# Fitting a minibinder to a bacterial cofactor biosynthesis protein

The binder covers a patch of strands, loops and a helix end, where hydrophobic side chains mix with charged ones. This surface belongs to a bacterial dinitrogenase iron-molybdenum cofactor biosynthesis domain-containing protein.

Target sequence: MDKIALIRIAVPTNDEVNIFPKMLGMADKMFIYEINEVQIKLIEKRNNPYAKTQQHLKTLDVYELLHDCEIIISAHIGKKGIQRLQERGVKLMYKKGNIQKALQDIL

Starting binder, 84 residues: SKADVRRARRILRELERAARKVPGGGAALRLVARSQRRLARDGSAKTIFKIYIRLKLFFKRHADKYPGQAAKVKRLLLAMPIDQ

Structure prediction before any mutation:
Amino acid sequence: MDKIALIRIAVPTNDEVNIFPKMLGMADKMFIYEINEVQIKLIEKRNNPYAKTQQHLKTLDVYELLHDCEIIISAHIGKKGIQRLQERGVKLMYKKGNIQKALQDIL
Amino acid sequence: SKADVRRARRILRELERAARKVPGGGAALRLVARSQRRLARDGSAKTIFKIYIRLKLFFKRHADKYPGQAAKVKRLLLAMPIDQ
Repeated sequence: MDKIALIRIAVPTNDEVNIFPKMLGMADKMFIYEINEVQIKLIEKRNNPYAKTQQHLKTLDVYELLHDCEIIISAHIGKKGIQRLQERGVKLMYKKGNIQKALQDIL
Repeated sequence: SKADVRRARRILRELERAARKVPGGGAALRLVARSQRRLARDGSAKTIFKIYIRLKLFFKRHADKYPGQAAKVKRLLLAMPIDQ
């Protein structure tokens, strides 16, 4: 019996419409999408309690906040964040603007 | 882009080699072959992303069947050029 496999995408946002335009860890929320071969579904609006935390302290905390995500779509990710996420095998996609437009562009 | 297609093609060849080293790797080989055909027909970013998702889901589902190649597969999938 094959295990049920899920791929999750995190998208930082404050206004729930646009990708957060600054560093990933500063966003108030992370929208979590679940994806299969042809569909993306929003499954969670996850709060980021570390939005106001200093960047070097939030790298580990953001990593833990997004522990179940394998793709991050963000406008900016700090250099140390890039290294940490890539070490975990997280795929980084750099996009700006409307969330739905960005998701449609990758499908 | 032409560079993305070339890189994706190389990655698929490496995944093919990895699957051949695993006893019972036929399902992986068939998925890789389908991905190679899709890429040859359509090198768009959307096709590359769909190939990545299909491969990622497959290897997550069957992770326990490929323990000797898991690190290599993880590295190859991470290199897939989906960052547009």

All structures and binding outcomes here are computed predictions, not laboratory measurements. Each design is made from, and compared with, the incumbent, the best design so far. Residues belong to the binder unless marked as the target's.

## Design 1

Q: Consider Phe49 to Tyr, Leu57 to Val and Arg61 to Lys. Do they raise, lower or preserve predicted binding?

A: They lower it sharply. In the incumbent, these helix 3 residues all touch the target, with Phe49 among target Ile35, Ile71, Met93, Ile106 and Leu107. A tyrosine hydroxyl may fit poorly there, but the variant has no reliable pose and no substitution can be singled out.

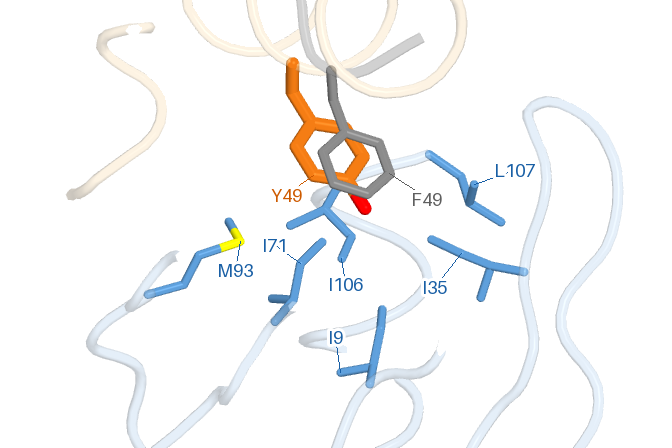
Phe49 (gray, old) to Tyr (orange, new), with target residues including Ile71, Met93 and Ile106 in blue. Here and below, any dashes link polar atoms that lie close in one sampled model; the text goes by what most predictions agree on, which may be fewer bonds.

## Design 2

Q: In the model, does Lys56 to Tyr tighten or loosen the complex?

A: It loosens it. Lys56, on helix 3, lies against target Ile7 and forms a salt bridge with target Glu70. Tyrosine touches both but has no charge, which may be the cost in this setting.

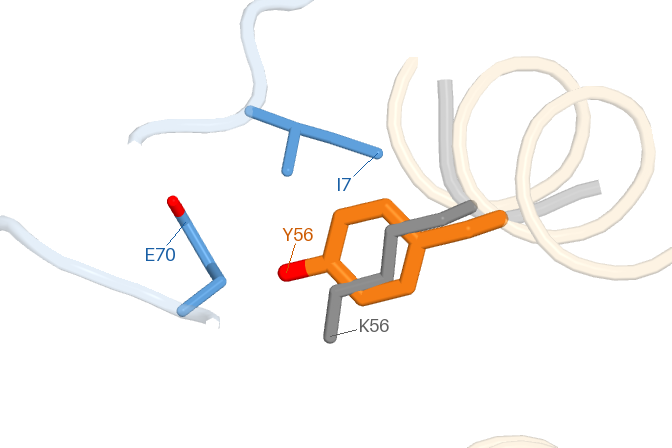
Lys56 to Tyr beside target Ile7 and Glu70.

## Design 3

Q: Is Leu57 to Ala an upgrade?

A: Yes, a predicted upgrade, and the new incumbent. The smaller helix 3 side chain keeps target Ala5 and Ile7 but releases target Leu6. Elsewhere, Arg38 gains a salt bridge with target Glu37, while Lys56 and Lys74 gain hydrogen bonds to the target backbone. Less bulk perhaps lets the binder settle better.

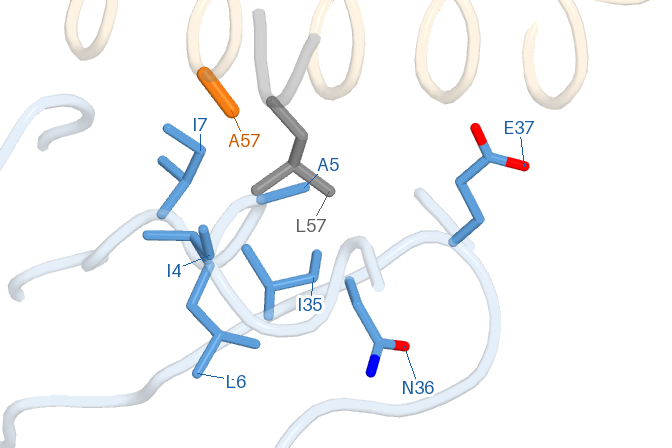
Leu57 to Ala near target Ala5, Leu6 and Ile7.

## Design 4

Q: Would you call Lys56 to Phe a gain or a loss for binding?

A: Seemingly a large loss, by prediction. The ring keeps contact with target Ile7 and Glu70 but cannot make lysine's hydrogen bond to the backbone of target Gly89. That bond may matter in this pose.

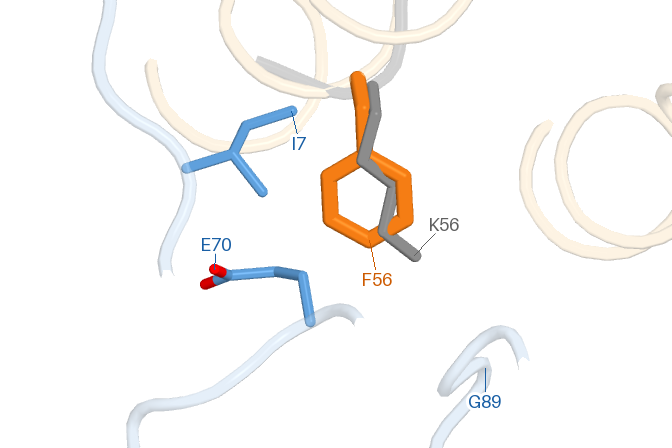
Lys56 to Phe with target Ile7, Glu70 and Gly89.

## Design 5

Q: Ile82 to Ser: keep or toss?

A: Either; predicted binding is about the same, and the incumbent stays. In the terminal loop, isoleucine rests on target Lys91 and Met93. Serine instead hydrogen-bonds to target Lys91 and the backbone of target Leu92, and pairs backbones with target Tyr94. The new bonds apparently offset the lost packing.

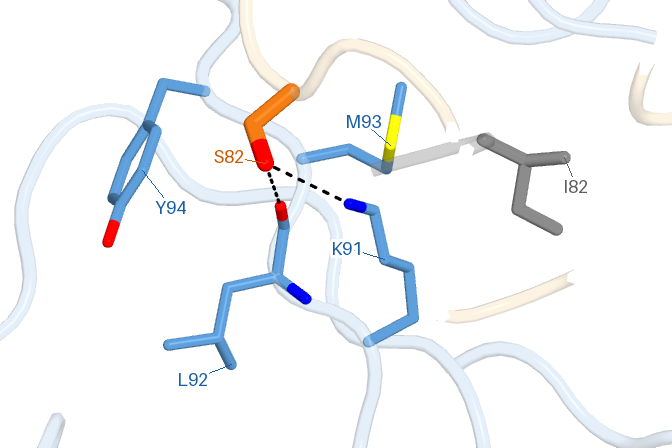
Ile82 to Ser along target Lys91 to Tyr94, with the old binder laid onto the new pose.

## Design 6

Q: How do Phe49 to Tyr, Tyr52 to Phe and Gln84 to Val alter recognition of the target?

A: Predicted recognition worsens greatly, leaving no dependable pose. The incumbent's Tyr52, on helix 3, contacts target Ile71 and Lys91, while terminal Gln84 only grazes target Lys95. Both designs containing Tyr49 fare badly, which casts suspicion on it without isolating it.

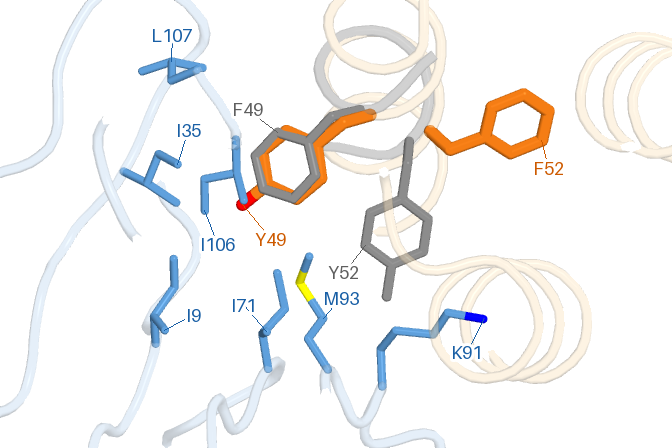
Phe49 to Tyr and Tyr52 to Phe, laid onto the earlier pose, near target Ile71, Lys91 and Met93.

## Design 7

Q: Consider Ile11 to Leu, Lys56 to Phe and Ile82 to Ser. Do they raise, lower or preserve predicted binding?

A: They raise it, and all three carry forward. Position 11, on helix 1, makes no lasting target contact. Phe56 again gives up the bond to target Gly89, and Ser82 bonds to the backbone of target Leu92 and Tyr94. The pose shifts, bringing Lys50 and Ile53 onto target Ile106 and breaking Arg38's salt bridge.

Alone, Phe56 is harmful and Ser82 neutral. The gain may come from the combination and its new seating, though Leu11 is never tested separately.

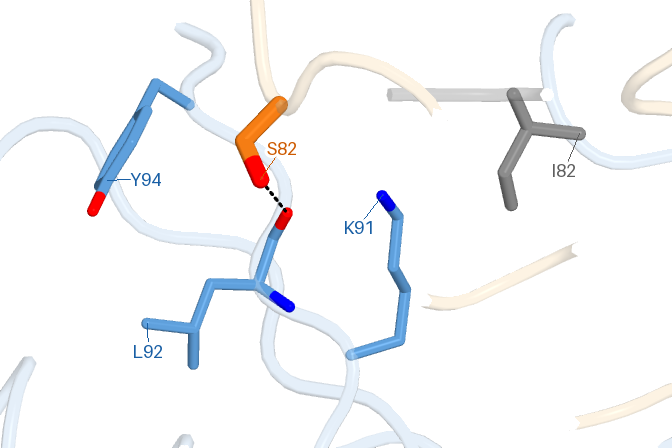
Ile82 to Ser with target Lys91, Leu92 and Tyr94, the old binder laid onto the new pose.

## Design 8

Q: In the model, do Lys74 to Glu, Leu77 to Ile and Ser82 to Asn tighten or loosen the complex?

A: They loosen it severely, and no trustworthy pose emerges. On the incumbent's helix 4, Lys74 forms a salt bridge with target Glu70, and Leu77 makes a backbone hydrogen bond with target Lys91. Glutamate could turn the bridge into repulsion, while the other substitutions may disturb the strand contacts.

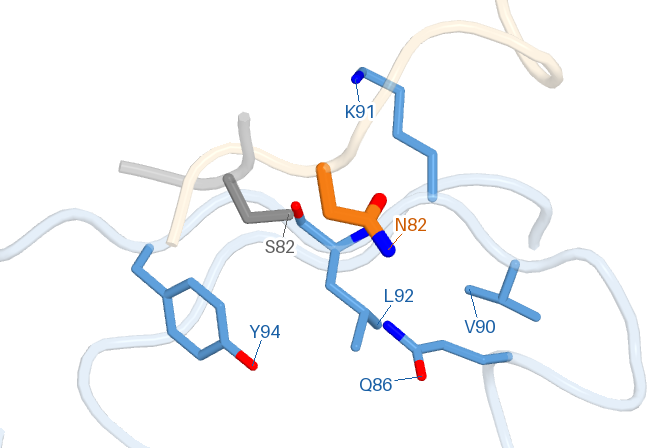
Ser82 to Asn near target Lys91, Leu92 and Tyr94.

## Design 9

Q: Are Ile53 to Trp, Arg54 to Tyr and Leu77 to Trp an upgrade?

A: No, a steep predicted downgrade. On the incumbent's helix 3, Ile53 meets target Ile106 and Arg54 bonds to the backbone of target Glu37. Three bulky rings may crowd the interface, but no convincing pose is available to check.

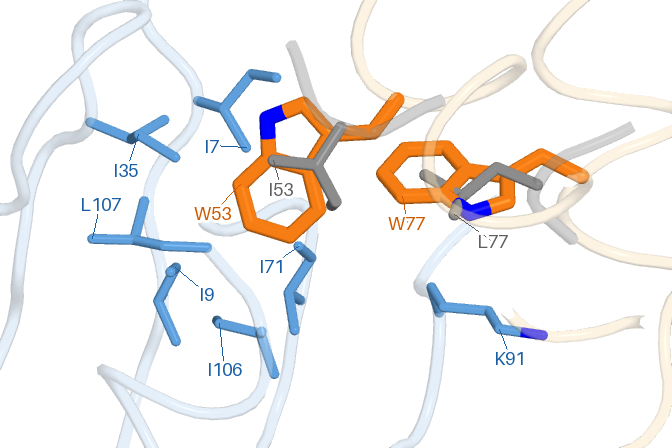
Ile53 to Trp and Leu77 to Trp near target Ile71, Lys91 and Ile106.

## Design 10

Q: In your view, is Ala57 to Leu a gain or a loss for binding?

A: Seemingly a loss, in the model. Alanine only brushes the target, whereas leucine presses on target Ala5, Leu6, Ile7 and Asn36. Other contacts rearrange, and Lys74 loses its salt bridge with target Glu70. As Design 3 suggests, extra packing here may cost better interactions elsewhere.

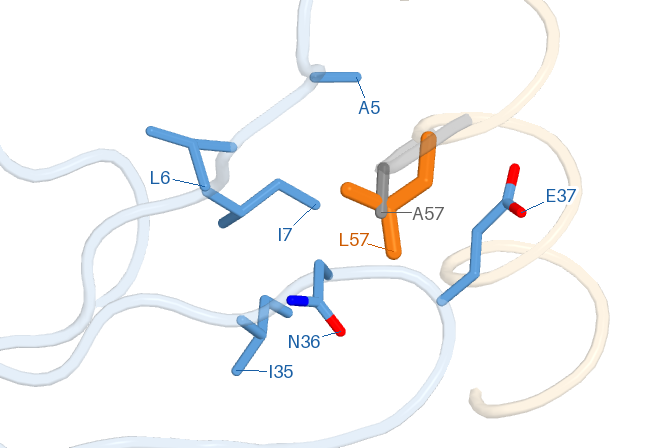
Ala57 to Leu beside target Ala5, Leu6, Ile7 and Asn36.

## Design 11

Q: Phe56 to Asn: keep or toss?

A: Toss; predicted binding is much worse. Asparagine keeps target Ile7 and bonds to the backbone of target Ala5, but leaves target Glu70. Lys60 also loses a hydrogen bond. The shifted pose seems to favor the broad ring over a small amide.

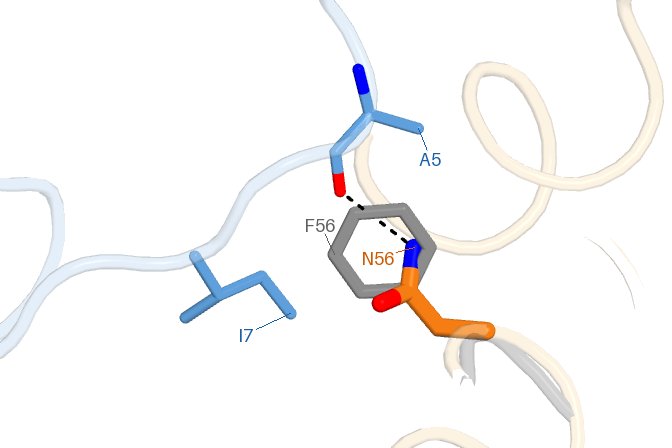
Phe56 to Asn with target Ala5 and Ile7, the old binder laid onto the new pose.

## Design 12

Q: How does Ala45 to Pro alter recognition of the target?

A: Predicted recognition is essentially unchanged, so the incumbent stays. Neither residue holds a steady contact with the target. Proline often disrupts helices, but this helix 3 position appears to tolerate it.

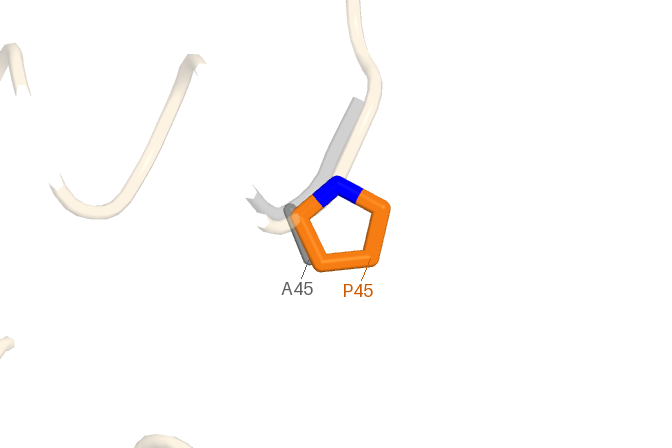
Ala45 to Pro, with no target residue close enough to draw.

## Design 13

Q: Consider Ile53 to Leu, Arg54 to Ile and Leu77 to Phe. Do they raise, lower or preserve predicted binding?

A: They lower it. Leu53 adds contact with target Ile35, and Phe77 with target Ile71. However, Ile54 lacks arginine's hydrogen bond to target Glu37 and its reach to target Leu107, and Phe49 and Lys50 lose packing. The losses may outweigh the gains, though the substitutions' effects cannot be separated.

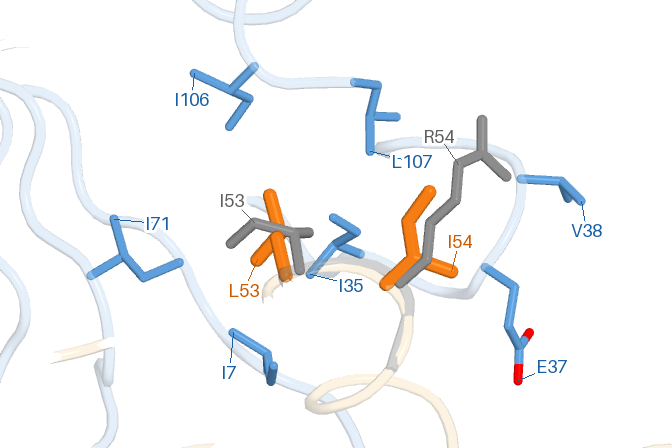
Ile53 to Leu and Arg54 to Ile near target Ile35, Glu37, Ile106 and Leu107.

## Design 14

Q: In the model, does Phe49 to Thr tighten or loosen the complex?

A: It tightens it, giving a new incumbent. Phenylalanine lies against target Met93 and Ile106, while threonine scarcely reaches the methionine. Ile53 trades target Ile106 for target Ile71, Lys50 forms a salt bridge with target Asp105, and Arg38 bonds to the backbone of target Leu107. Removing the ring plausibly makes room for these contacts.

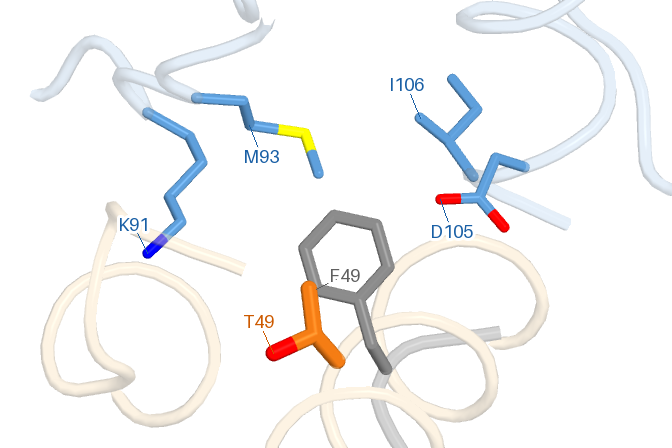
Phe49 to Thr with target Lys91, Met93, Asp105 and Ile106.

## Design 15

Q: Are Ile53 to His, Leu77 to Asp and Asp83 to Val an upgrade?

A: No, a major predicted downgrade, without a credible pose. The incumbent's Ile53 sits among target Ile71, Met93 and Leu107, Leu77 rests on target Lys91, and loop residue Asp83 skims target Tyr94. Burying polar groups at positions 53 and 77 may be costly.

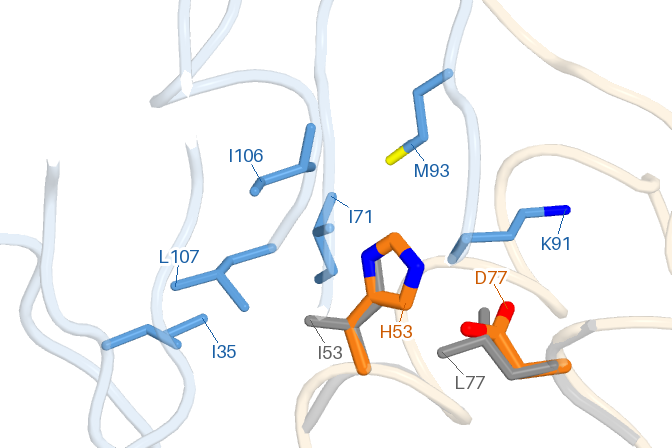
Ile53 to His and Leu77 to Asp, laid onto the earlier pose, near target Ile71, Lys91 and Met93.

## Design 16

Q: Would you judge Leu29 to Arg, Asp64 to Arg and Ser82 to Val a gain or a loss for binding?

A: Seemingly a heavy predicted loss, with the pose unresolved. Leu29 on helix 2 and Asp64 on helix 3 have no regular target contact, whereas Ser82 bonds to target Leu92 and Tyr94. Valine may upset those bonds, or the arginines may disturb the binder's fold.

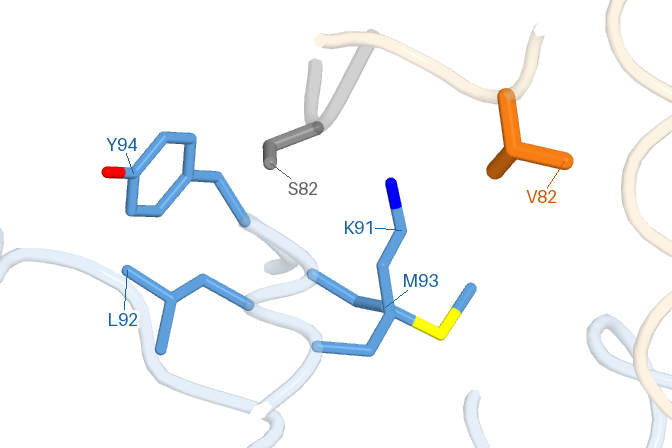
Ser82 to Val, laid onto the earlier pose, along target Lys91 to Tyr94.

## Design 17

Q: Arg61 to His: keep or toss?

A: Either; predicted binding hardly moves, and the incumbent stays. Both side chains touch target Leu6. His62 gains contact with target Glu37 as Arg54 loses its hydrogen bond there, perhaps an even trade.

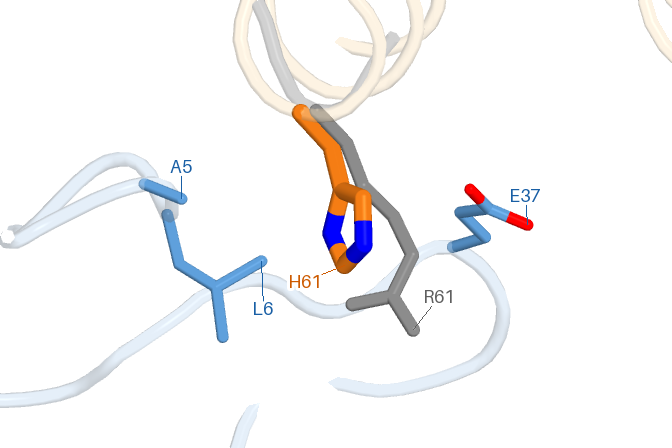
Arg61 to His with target Ala5, Leu6 and Glu37.

## Design 18

Q: How do Arg54 to Ser, Phe56 to Leu and Leu78 to Phe alter recognition of the target?

A: Predicted recognition worsens greatly. Ser54 loses the bond to target Glu37, and Leu56 no longer touches target Glu70. Phe78, on helix 4, keeps leucine's partners, target Gly89, Val90 and Lys91. The two shortened side chains are plausible causes, but neither substitution is tested alone.

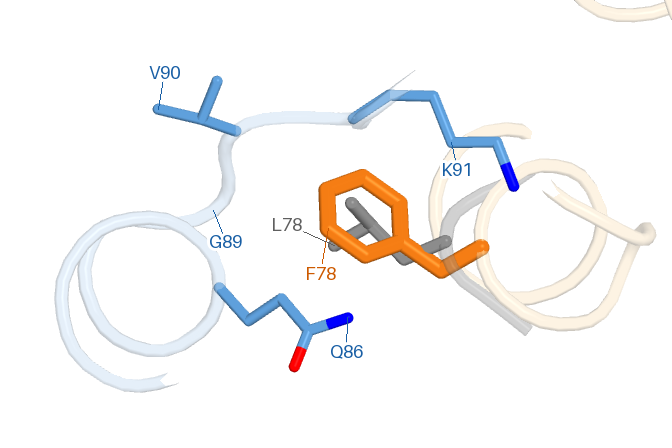
Leu78 to Phe beside target Gly89, Val90 and Lys91.

## What this target wants

Design 14 is the best overall, predicted to bind far better than the start. It carries Ile11 to Leu, Phe49 to Thr, Lys56 to Phe, Leu57 to Ala and Ile82 to Ser.

Final sequence: SKADVRRARRLLRELERAARKVPGGGAALRLVARSQRRLARDGSAKTITKIYIRLFAFFKRHADKYPGQAAKVKRLLLAMPSDQ

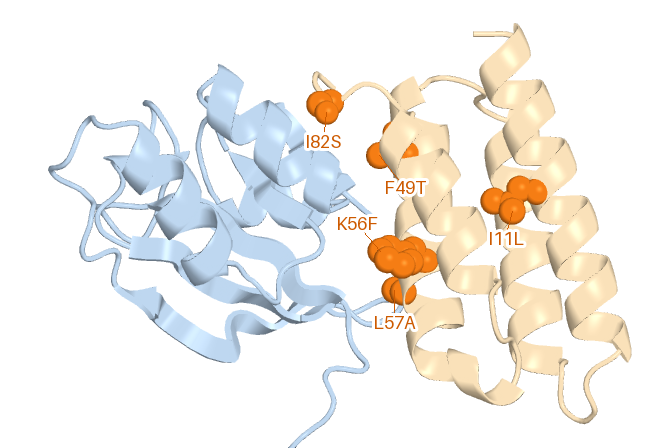
The final complex, with the target pale blue, the binder pale orange and the changed side chains as orange spheres.

On helix 3, the predictions favor hydrophobic Ile53 against target Ile71, Met93 and Leu107, flanked by small residues at 49 and 57. Phe56 suits target Ile7 and Glu70, but is favored only in the shifted pose seen with Leu11 and Ser82.

Long, positive side chains surround this core in the best model. Lys46 and Lys50 pair with target Asp105, Lys60 and Lys74 pair with target Glu70, and Arg38 and Arg54 bond to the target backbone. Leu77, Leu78, Met80 and a small, polar Ser82 hold the target's Gly89 to Tyr94 stretch through packing and backbone hydrogen bonds.

The predictions argue against restoring bulk at 49 or 57 and against shrinking Phe56 to asparagine. Less certainly, since these changes come in groups, they disfavor a negative charge at 74, polar or very large residues at 53 and 77, and replacing Arg54 or Ser82.